Student: Which surface does this antibody Fv cover? Its target is a CRM domain-containing protein, perhaps just one domain of it, from a Cycloclasticus symbiont of Bathymodiolus heckerae.

Target: MPLLQKQLKNLRKLAHHQKVIVIVGQHGLTDSVMFEIDNALEIHELLKVRISAGDKTDRNQVIDNIAQQTQSEIVQRIGHIAVFYRQGENNKFST

Starting design: VH: QVQLVQSGAEVKKPGSSVKVSCKASGGTFSKDIIIWVRQAPGQGLEWMGRIGIIYGTTNYAQKFQGRVTITADKSTTTAYMELSSLRSEDTAVYYCARLTNPYNQKRSEDWGQGTLVTVSS VL: DIQMTQSPSTLSASVGDRVTITCRASQSIRKRLAWYQQKPGKAPKLLIYKASRLQSGVPSRFSGSGSGTEFTLTISSLQPDDFATYYCQQYYSMTLTFGQGTKLEIK

Modelled complex:
Amino acid sequence: MPLLQKQLKNLRKLAHHQKVIVIVGQHGLTDSVMFEIDNALEIHELLKVRISAGDKTDRNQVIDNIAQQTQSEIVQRIGHIAVFYRQGENNKFST
Amino acid sequence: QVQLVQSGAEVKKPGSSVKVSCKASGGTFSKDIIIWVRQAPGQGLEWMGRIGIIYGTTNYAQKFQGRVTITADKSTTTAYMELSSLRSEDTAVYYCARLTNPYNQKRSEDWGQGTLVTVSS
Amino acid sequence: DIQMTQSPSTLSASVGDRVTITCRASQSIRKRLAWYQQKPGKAPKLLIYKASRLQSGVPSRFSGSGSGTEFTLTISSLQPDDFATYYCQQYYSMTLTFGQGTKLEIK
Repeated sequence: MPLLQKQLKNLRKLAHHQKVIVIVGQHGLTDSVMFEIDNALEIHELLKVRISAGDKTDRNQVIDNIAQQTQSEIVQRIGHIAVFYRQGENNKFST
Repeated sequence: QVQLVQSGAEVKKPGSSVKVSCKASGGTFSKDIIIWVRQAPGQGLEWMGRIGIIYGTTNYAQKFQGRVTITADKSTTTAYMELSSLRSEDTAVYYCARLTNPYNQKRSEDWGQGTLVTVSS
Repeated sequence: DIQMTQSPSTLSASVGDRVTITCRASQSIRKRLAWYQQKPGKAPKLLIYKASRLQSGVPSRFSGSGSGTEFTLTISSLQPDDFATYYCQQYYSMTLTFGQGTKLEIK
């Protein structure tokens, strides 16, 4: 279900305090990193990821691929940082 | 309808290799994970390994590390499992399965019909 | 590799019975557990994924529960079609593992 703008704004505020948990390195997306992101979304629901390599176009493609493959929502993208949300069973952020 | 069609039964001598094919038809292949599972007569299911088609990553069960090679050909939508240094205990039915949507909450699977490999002297 | 242990190895039951099969993991797998049904001469069939989610087309008498290291498969009212071998399988690791299986036999 797509996030409402109010929900998105609240998640962006909460994301400010989140630490980077997953780094997408110079090799870009791999099965291993996608597996890690899926697991991290289940644990944290709101997930901050650093994308280390590429220009802005490459990073945006990586971000879009993550969201598509994990069926998560893109909360924020700034520079080399992207924030994703996927509601888990614990519903930690009550969106 | 999505189908996985495996190559036919094989009889092999100890010490040789076998390569089983798994052709996907009637669906997509490019975003799947293909797994290989075997079952010896009267025994349980034993996972052998996987290949992620998007990124090409392989992972093998520790028991088969060094003897198994899993590959895929996107142009023919076919995955392969090769097992070397065959022993009689490798006699089993070998299955491939396709896992779709591997990194999200929904899971869907298709299984091949199985391939009997008999290793005898 | 993460070891998966099922109990019991064999279970005898009658039509209409409630049966429970358990599966234990050697380390936490959170909810990354699947249950499979297999009948002789057939490929395995996925019943449940993510510990408790029923696959499309699976009868509602099947249910799954658990998290971490302990999981159960329950059949609330056993039907003749349910006599089969059942396997749990973790997919928390990219190196997947199956339990040894539980054969459900008619009493």

Tutor: It lies along a helical face running from D31 to I43 and reaches the neighbouring L29, T30, Q69 to Q71, R86 and E89. Numbering is sequential along each chain. Binder residues carry VH or VL, and unprefixed ones belong to the target. All structures and binding effects here are model predictions, not experimental findings.

Student: The first trial is VH G52R + VL R32Y + VL K50Y. What does it do?

Tutor: VH G52 grazes D31. VL R32 forms a salt bridge with D38 and a hydrogen bond to N39, though it sits near the like-charged R86, and VL K50 pairs with E42. The variant is far less likely to bind, by the model, with no reliable pose. Removing positive charges that face acidic residues is a plausible cause.

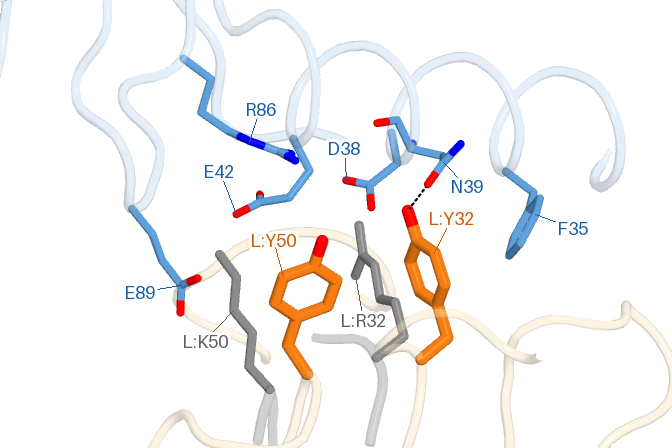
VL R32Y and VL K50Y near D38, N39 and E42, with old side chains gray, new ones orange and target residues blue. Only one of the repeated predictions is pictured each time, with dashes for its possible hydrogen bonds; the text counts only contacts that most of the models share.

Student: What about VH Y55N + VH N104G + VL K31E?

Tutor: VH Y55 rests against L29, T30, D31 and M34 and hydrogen-bonds to Q69. VH N104 touches T70 and Q71, and VL K31 pairs with E89. This is a large predicted loss, and the complex is uncertain. Asparagine probably cannot cover what the ring does, while glutamate may repel E89.

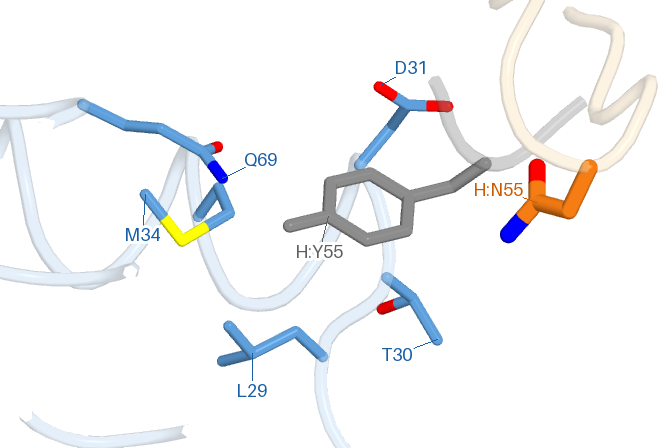
VH Y55N overlaid on the working design's pose, near L29, T30, D31, M34 and Q69.

Student: And VH P102H + VL R32M?

Tutor: VH P102 brushes D38, the salt-bridge partner of VL R32. The pair is predicted to be very harmful, leaving no trustworthy placement. Methionine is long but lacks arginine's charge and hydrogen-bond donors. Losing the proline could also unsettle CDR-H3.

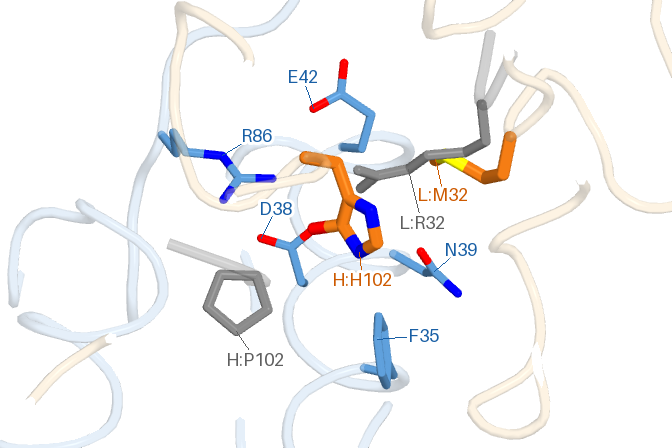
VL R32M and VH P102H beside F35, D38, N39, E42 and R86.

Student: How does VH G52A + VH Y103D fare?

Tutor: VH G52 just reaches D31. VH Y103 lies against D31, M34 and F35, hydrogen-bonds to D31, and bonds to R86 through its own backbone. The model makes binding much less likely and settles on no pose. Aspartate would strip away aromatic packing and bring negative charge near D31 and D38.

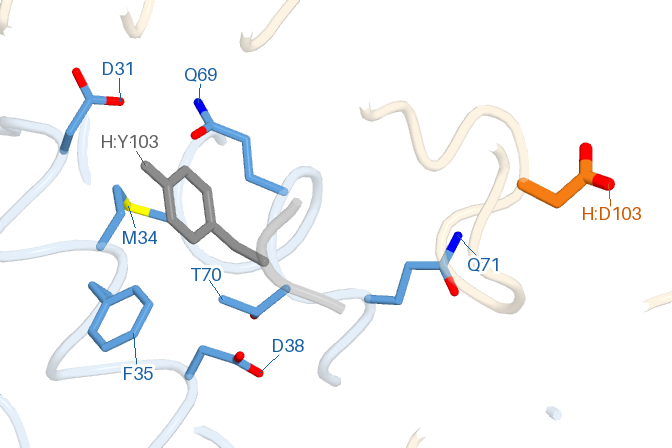
VH Y103D overlaid on the working design's pose, among D31, M34, F35 and D38.

Student: What happens with VH G56D + VL S52H?

Tutor: VH G56 skims D31, and VL S52 has no lasting contact. The pair is predicted to be harmless but no better, so the starting design stays. VL H52 hydrogen-bonds to E89, while VH D56 makes no consistent contact. VH R50 gains a salt bridge to D31 and VH Y103 reaches Q69, but VH T57 loses its backbone bond to D31. These shifts may cancel out.

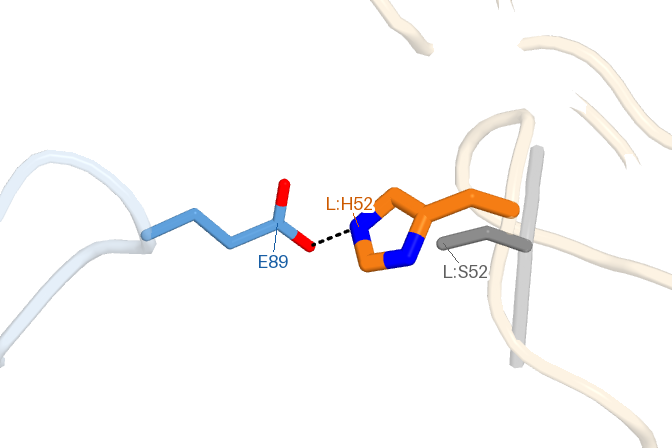
VL S52H next to E89.

Student: Next is VH G52N + VH Q105P. What changes?

Tutor: VH G52 hardly meets D31, and VH Q105 leans on R86. The result is a predicted gain and becomes the working design. VH N52 packs against D31 and hydrogen-bonds to it, and VH P105 touches Q71 as well as R86. VH R50 pairs with D31, and VH Y103 shifts its packing from D31 toward D38 and Q69, while the VH T57 backbone bond and VH N104's contact with T70 go. An amide suits aspartate and proline may steady the loop, but their effects cannot be separated.

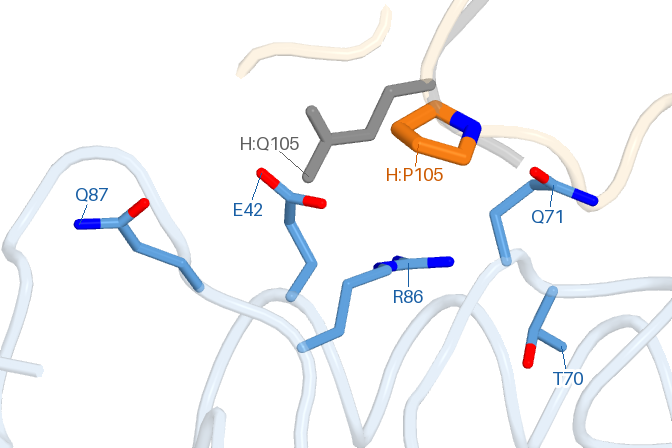
VH Q105P near T70, Q71 and R86.

Student: From there, what does VH I54K + VL R32P do?

Tutor: VH I54 lightly touches Q69, and VL R32 holds D38 and N39. A large loss is predicted, without a dependable structure. Proline cannot replace either arginine interaction and may distort CDR-L1.

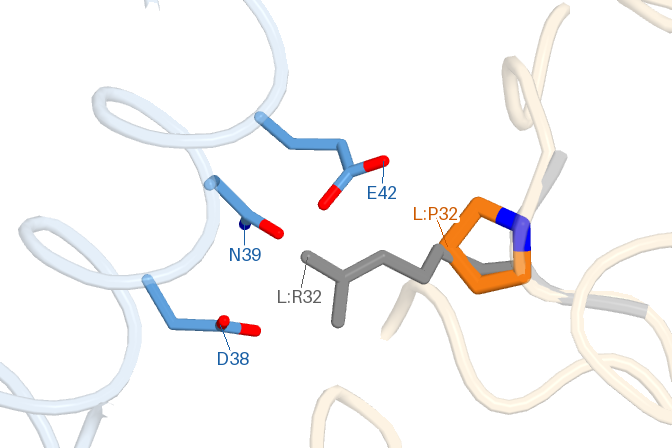
VL R32P overlaid on the working design's pose, facing D38, N39 and E42.

Student: And VH N52R + VH P105R + VL K31R?

Tutor: VH N52 bonds to D31, VH P105 sits against Q71 and R86, and VL K31 pairs with E89. The set is predicted to be strongly harmful, and no clear pose emerges. Arginine may be too bulky at VH 52 despite its suitable charge, and at VH 105 it could repel R86.

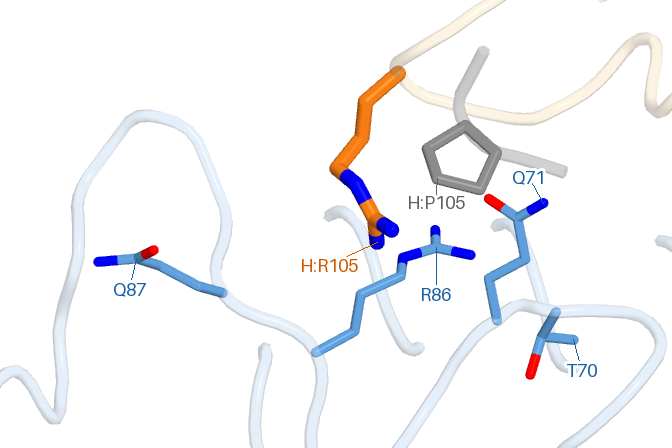
VH P105R beside T70, Q71, R86 and Q87.

Student: What comes of VH Y55D + VH N101D + VL Y92W?

Tutor: VH Y55 covers the patch from L29 to M34, VH N101 touches Q69 and bonds to its backbone, and VL Y92 grazes F35 and N39. By the model, this variant is far less likely to bind, and its position is unresolved. Aspartate at VH 55 would trade a ring for a charge beside D31. At VH 101 it would remove a side-chain hydrogen-bond donor.

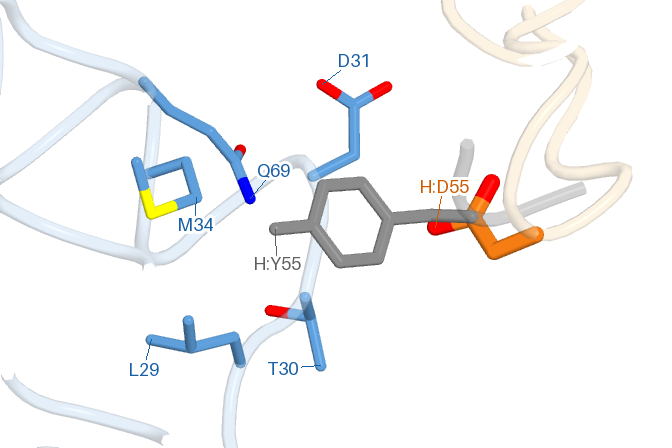
VH Y55D overlaid on the working design's pose, near L29, T30, D31, M34 and Q69.

Student: How about VH Y103I + VL R53K + VL S93G?

Tutor: VH Y103 now spans M34, F35, D38, Q69 and T70 while bonding to D31 and R86. VL R53 pairs with E89, and VL S93 brushes F35. The predicted loss is large, with no credible pose. Isoleucine is hydrophobic but lacks tyrosine's reach and hydroxyl, which may matter, though the other mutations could contribute.

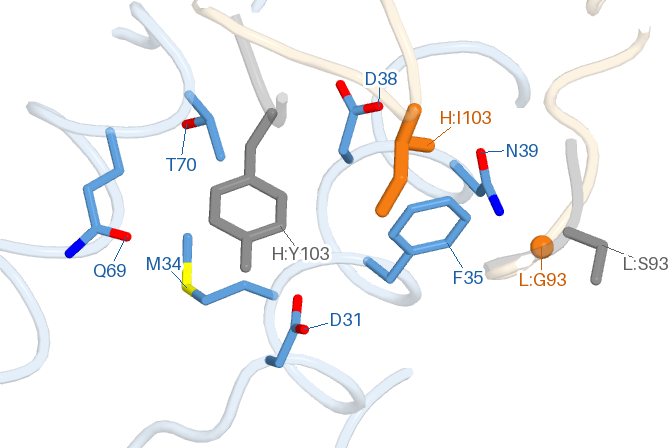
VH Y103I and VL S93G overlaid on the working design's pose, around D31, M34, F35, D38 and N39.

Student: What does VH I54M + VH T57S + VL R30Y bring?

Tutor: VH I54 skims Q69, VH T57 touches and hydrogen-bonds to D31, and VL R30 lies against I43. The variant is much more likely to bind, by the model, and becomes the working design. VL Y30 stays on I43, while VH M54 and VH S57 only graze Q69 and D31. VL K50 takes over the E89 salt bridge from VL K31, which bonds to N90. A ring may suit the nonpolar I43 better than arginine does, but the contacts do not fully explain so large a gain.

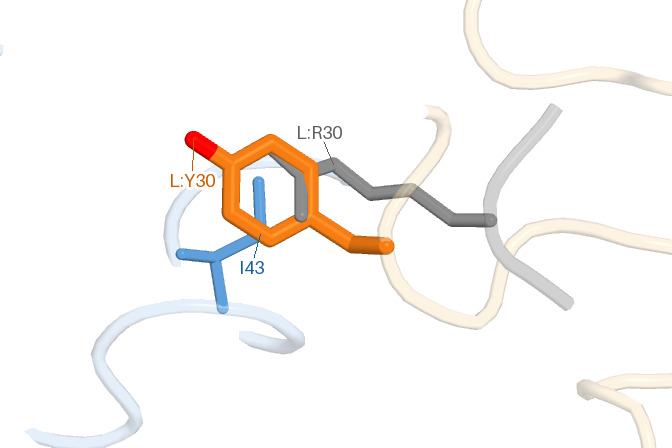
VL R30Y beside I43.

Student: Then what of VL Y30M + VL S52R + VL R53K?

Tutor: VL Y30 rests on I43, VL S52 barely reaches E89, and VL R53 packs against E89 and pairs with it. Together the mutations are predicted to be harmful. VL M30 still touches I43. VL R52 and VL K31 form salt bridges to E89, but VL K50 loses its own and VL K53 retains only a faint contact. Swapping partners around E89 seems to offer little, and methionine may cover I43 less well.

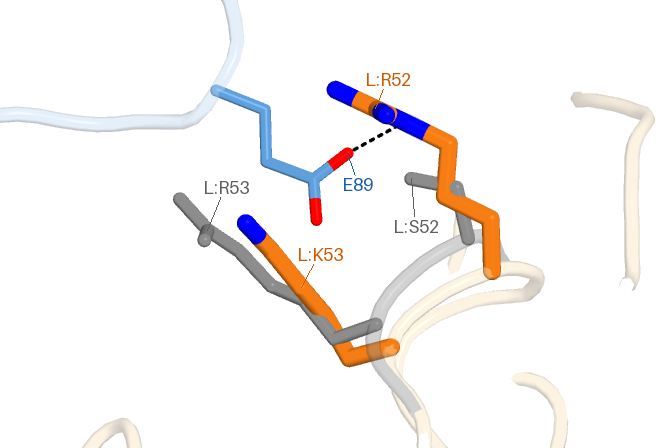
VL R53K and VL S52R around E89.

Student: And VH N52I + VH N104I + VL R53K?

Tutor: VH N52 bonds to D31, VH N104 lightly meets Q69 and Q71, and VL R53 pairs with E89. This gives a large predicted loss and no reliable complex. Isoleucine cannot hydrogen-bond to D31 through its side chain, and its branching may crowd either VH site.

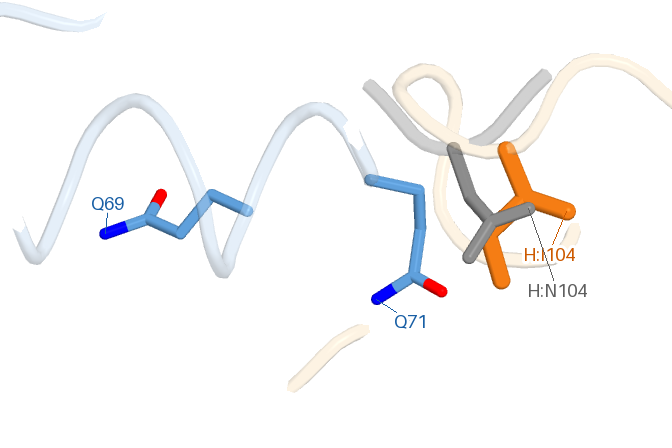
VH N104I near Q69 and Q71.

Student: What follows from VH N59T + VL S52T?

Tutor: VH N59 only brushes D31, as VL S52 does E89. The prediction is essentially unchanged, so the working design stays. VH T59 has no persistent contact, VL T52 still grazes E89, and VL K31 loses its bond to N90. These contacts appear peripheral.

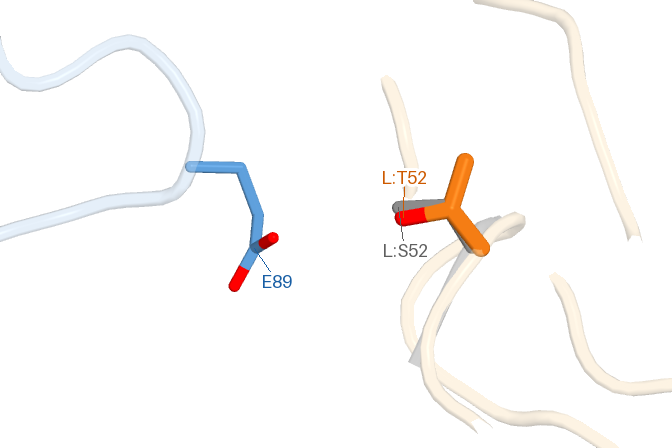
VL S52T next to E89.

Student: How does VH N52S + VH Y55T + VL K50T turn out?

Tutor: VH N52 holds D31, VH Y55 covers L29, T30, D31 and M34 and bonds to Q69, and VL K50 bridges E42 and E89. The variant is less likely to bind, by the model. VH S52 and VH T55 both hydrogen-bond to D31, but the ring's wider contacts disappear, as does VH R50's salt bridge. VL T50 merely touches E42. New contacts from VH N104 to Q69, T70 and Q71 apparently cannot make up for the lost packing and charge pairs.

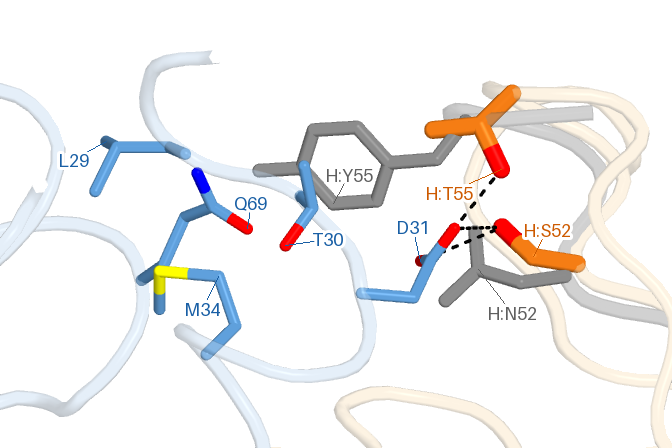
VH Y55T and VH N52S near L29, T30, D31, M34 and Q69.

Student: What about VH N59Y + VL R32G + VL Y92W?

Tutor: VH N59 skims D31. VL R32 engages D38, N39 and E42, and VL Y92 touches N39 and bonds to it through its own backbone. The combination is predicted to be very harmful, with no convincing pose. Glycine removes the arginine's side-chain interactions, and the larger rings may not fit.

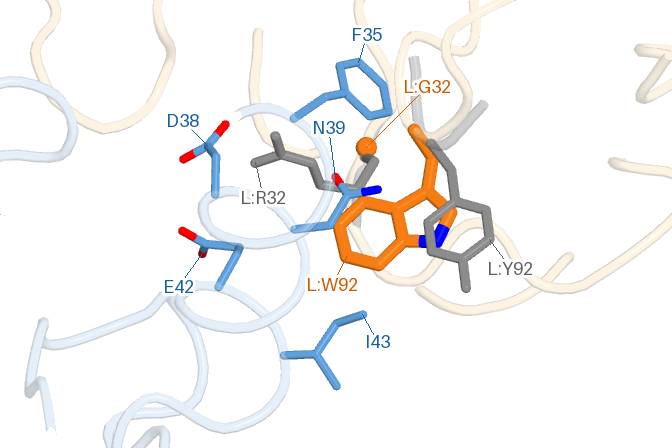
VL Y92W and VL R32G overlaid on the working design's pose, near F35, D38, N39 and E42.

Student: And VH N104G + VL K31N + VL L96S?

Tutor: VH N104 grazes Q69 and Q71, VL K31 touches E89 and bonds to N90, and VL L96 has no regular target contact. A gain is predicted, making this the working design. VL N31 packs against E42 and hydrogen-bonds to it. VH G104 lightly meets D38, Q69 to Q71 and R86, while VL S96 stays clear. VH S57 gains a bond to D31 and VL R32 one to the D38 backbone, though VL R53 loses its packing on E89. Glycine may let the loop settle closer, which would suggest that its companion mutations drove the loss in the second trial.

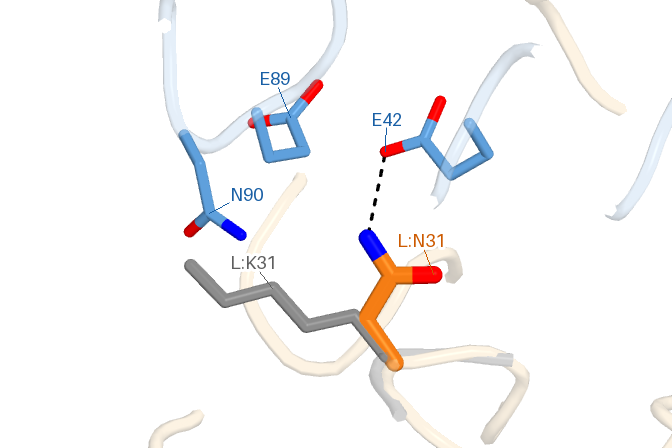
VL K31N among E42, E89 and N90.

Student: Which design is best overall?

Tutor: This one, carrying VH G52N + VH I54M + VH T57S + VH N104G + VH Q105P + VL R30Y + VL K31N + VL L96S. The model places it confidently and finds it far more likely to bind than the start.

Final design: VH: QVQLVQSGAEVKKPGSSVKVSCKASGGTFSKDIIIWVRQAPGQGLEWMGRINIMYGSTNYAQKFQGRVTITADKSTTTAYMELSSLRSEDTAVYYCARLTNPYGPKRSEDWGQGTLVTVSS VL: DIQMTQSPSTLSASVGDRVTITCRASQSIYNRLAWYQQKPGKAPKLLIYKASRLQSGVPSRFSGSGSGTEFTLTISSLQPDDFATYYCQQYYSMTSTFGQGTKLEIK

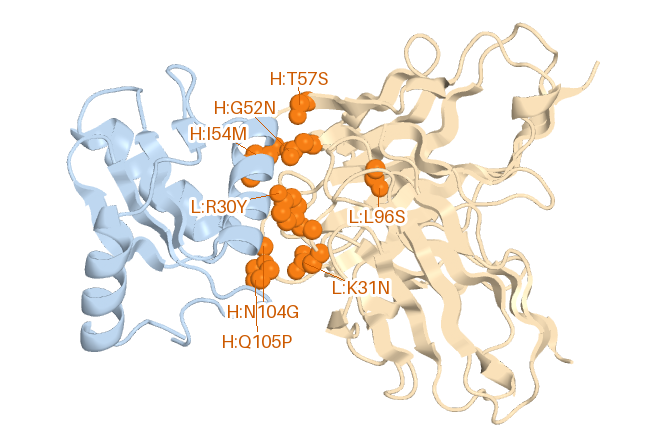
The final complex, with the target pale blue, the binder pale orange and side chains that differ from the start as orange spheres.

Student: So what does this target want from a binder?

Tutor: Mutations always came in groups, so each preference is an inference. The predictions favor tyrosines at VH 55 and VH 103, covering the surface around M34 and hydrogen-bonding at its edges. Around D31 they favor compact donors, VH N52 and VH S57, supported by VH R50. Along the helix, VL R32 holds D38 and N39, VL Y92 meets N39, VL M94 covers F35, and VL Y30 covers I43. E42 and E89 suit the positive VL K50 and VL R53, with a neutral amide at VL 31. Near Q71 and R86, the favored pair is VH G104 and VH P105.

The predictions argue against replacing VL R32, VH Y55 or VH Y103, since every variant that does so fares worse. They also disfavor bulky residues at VH 52, acids directly facing D31 or E89, and arginine at VH 105 beside R86.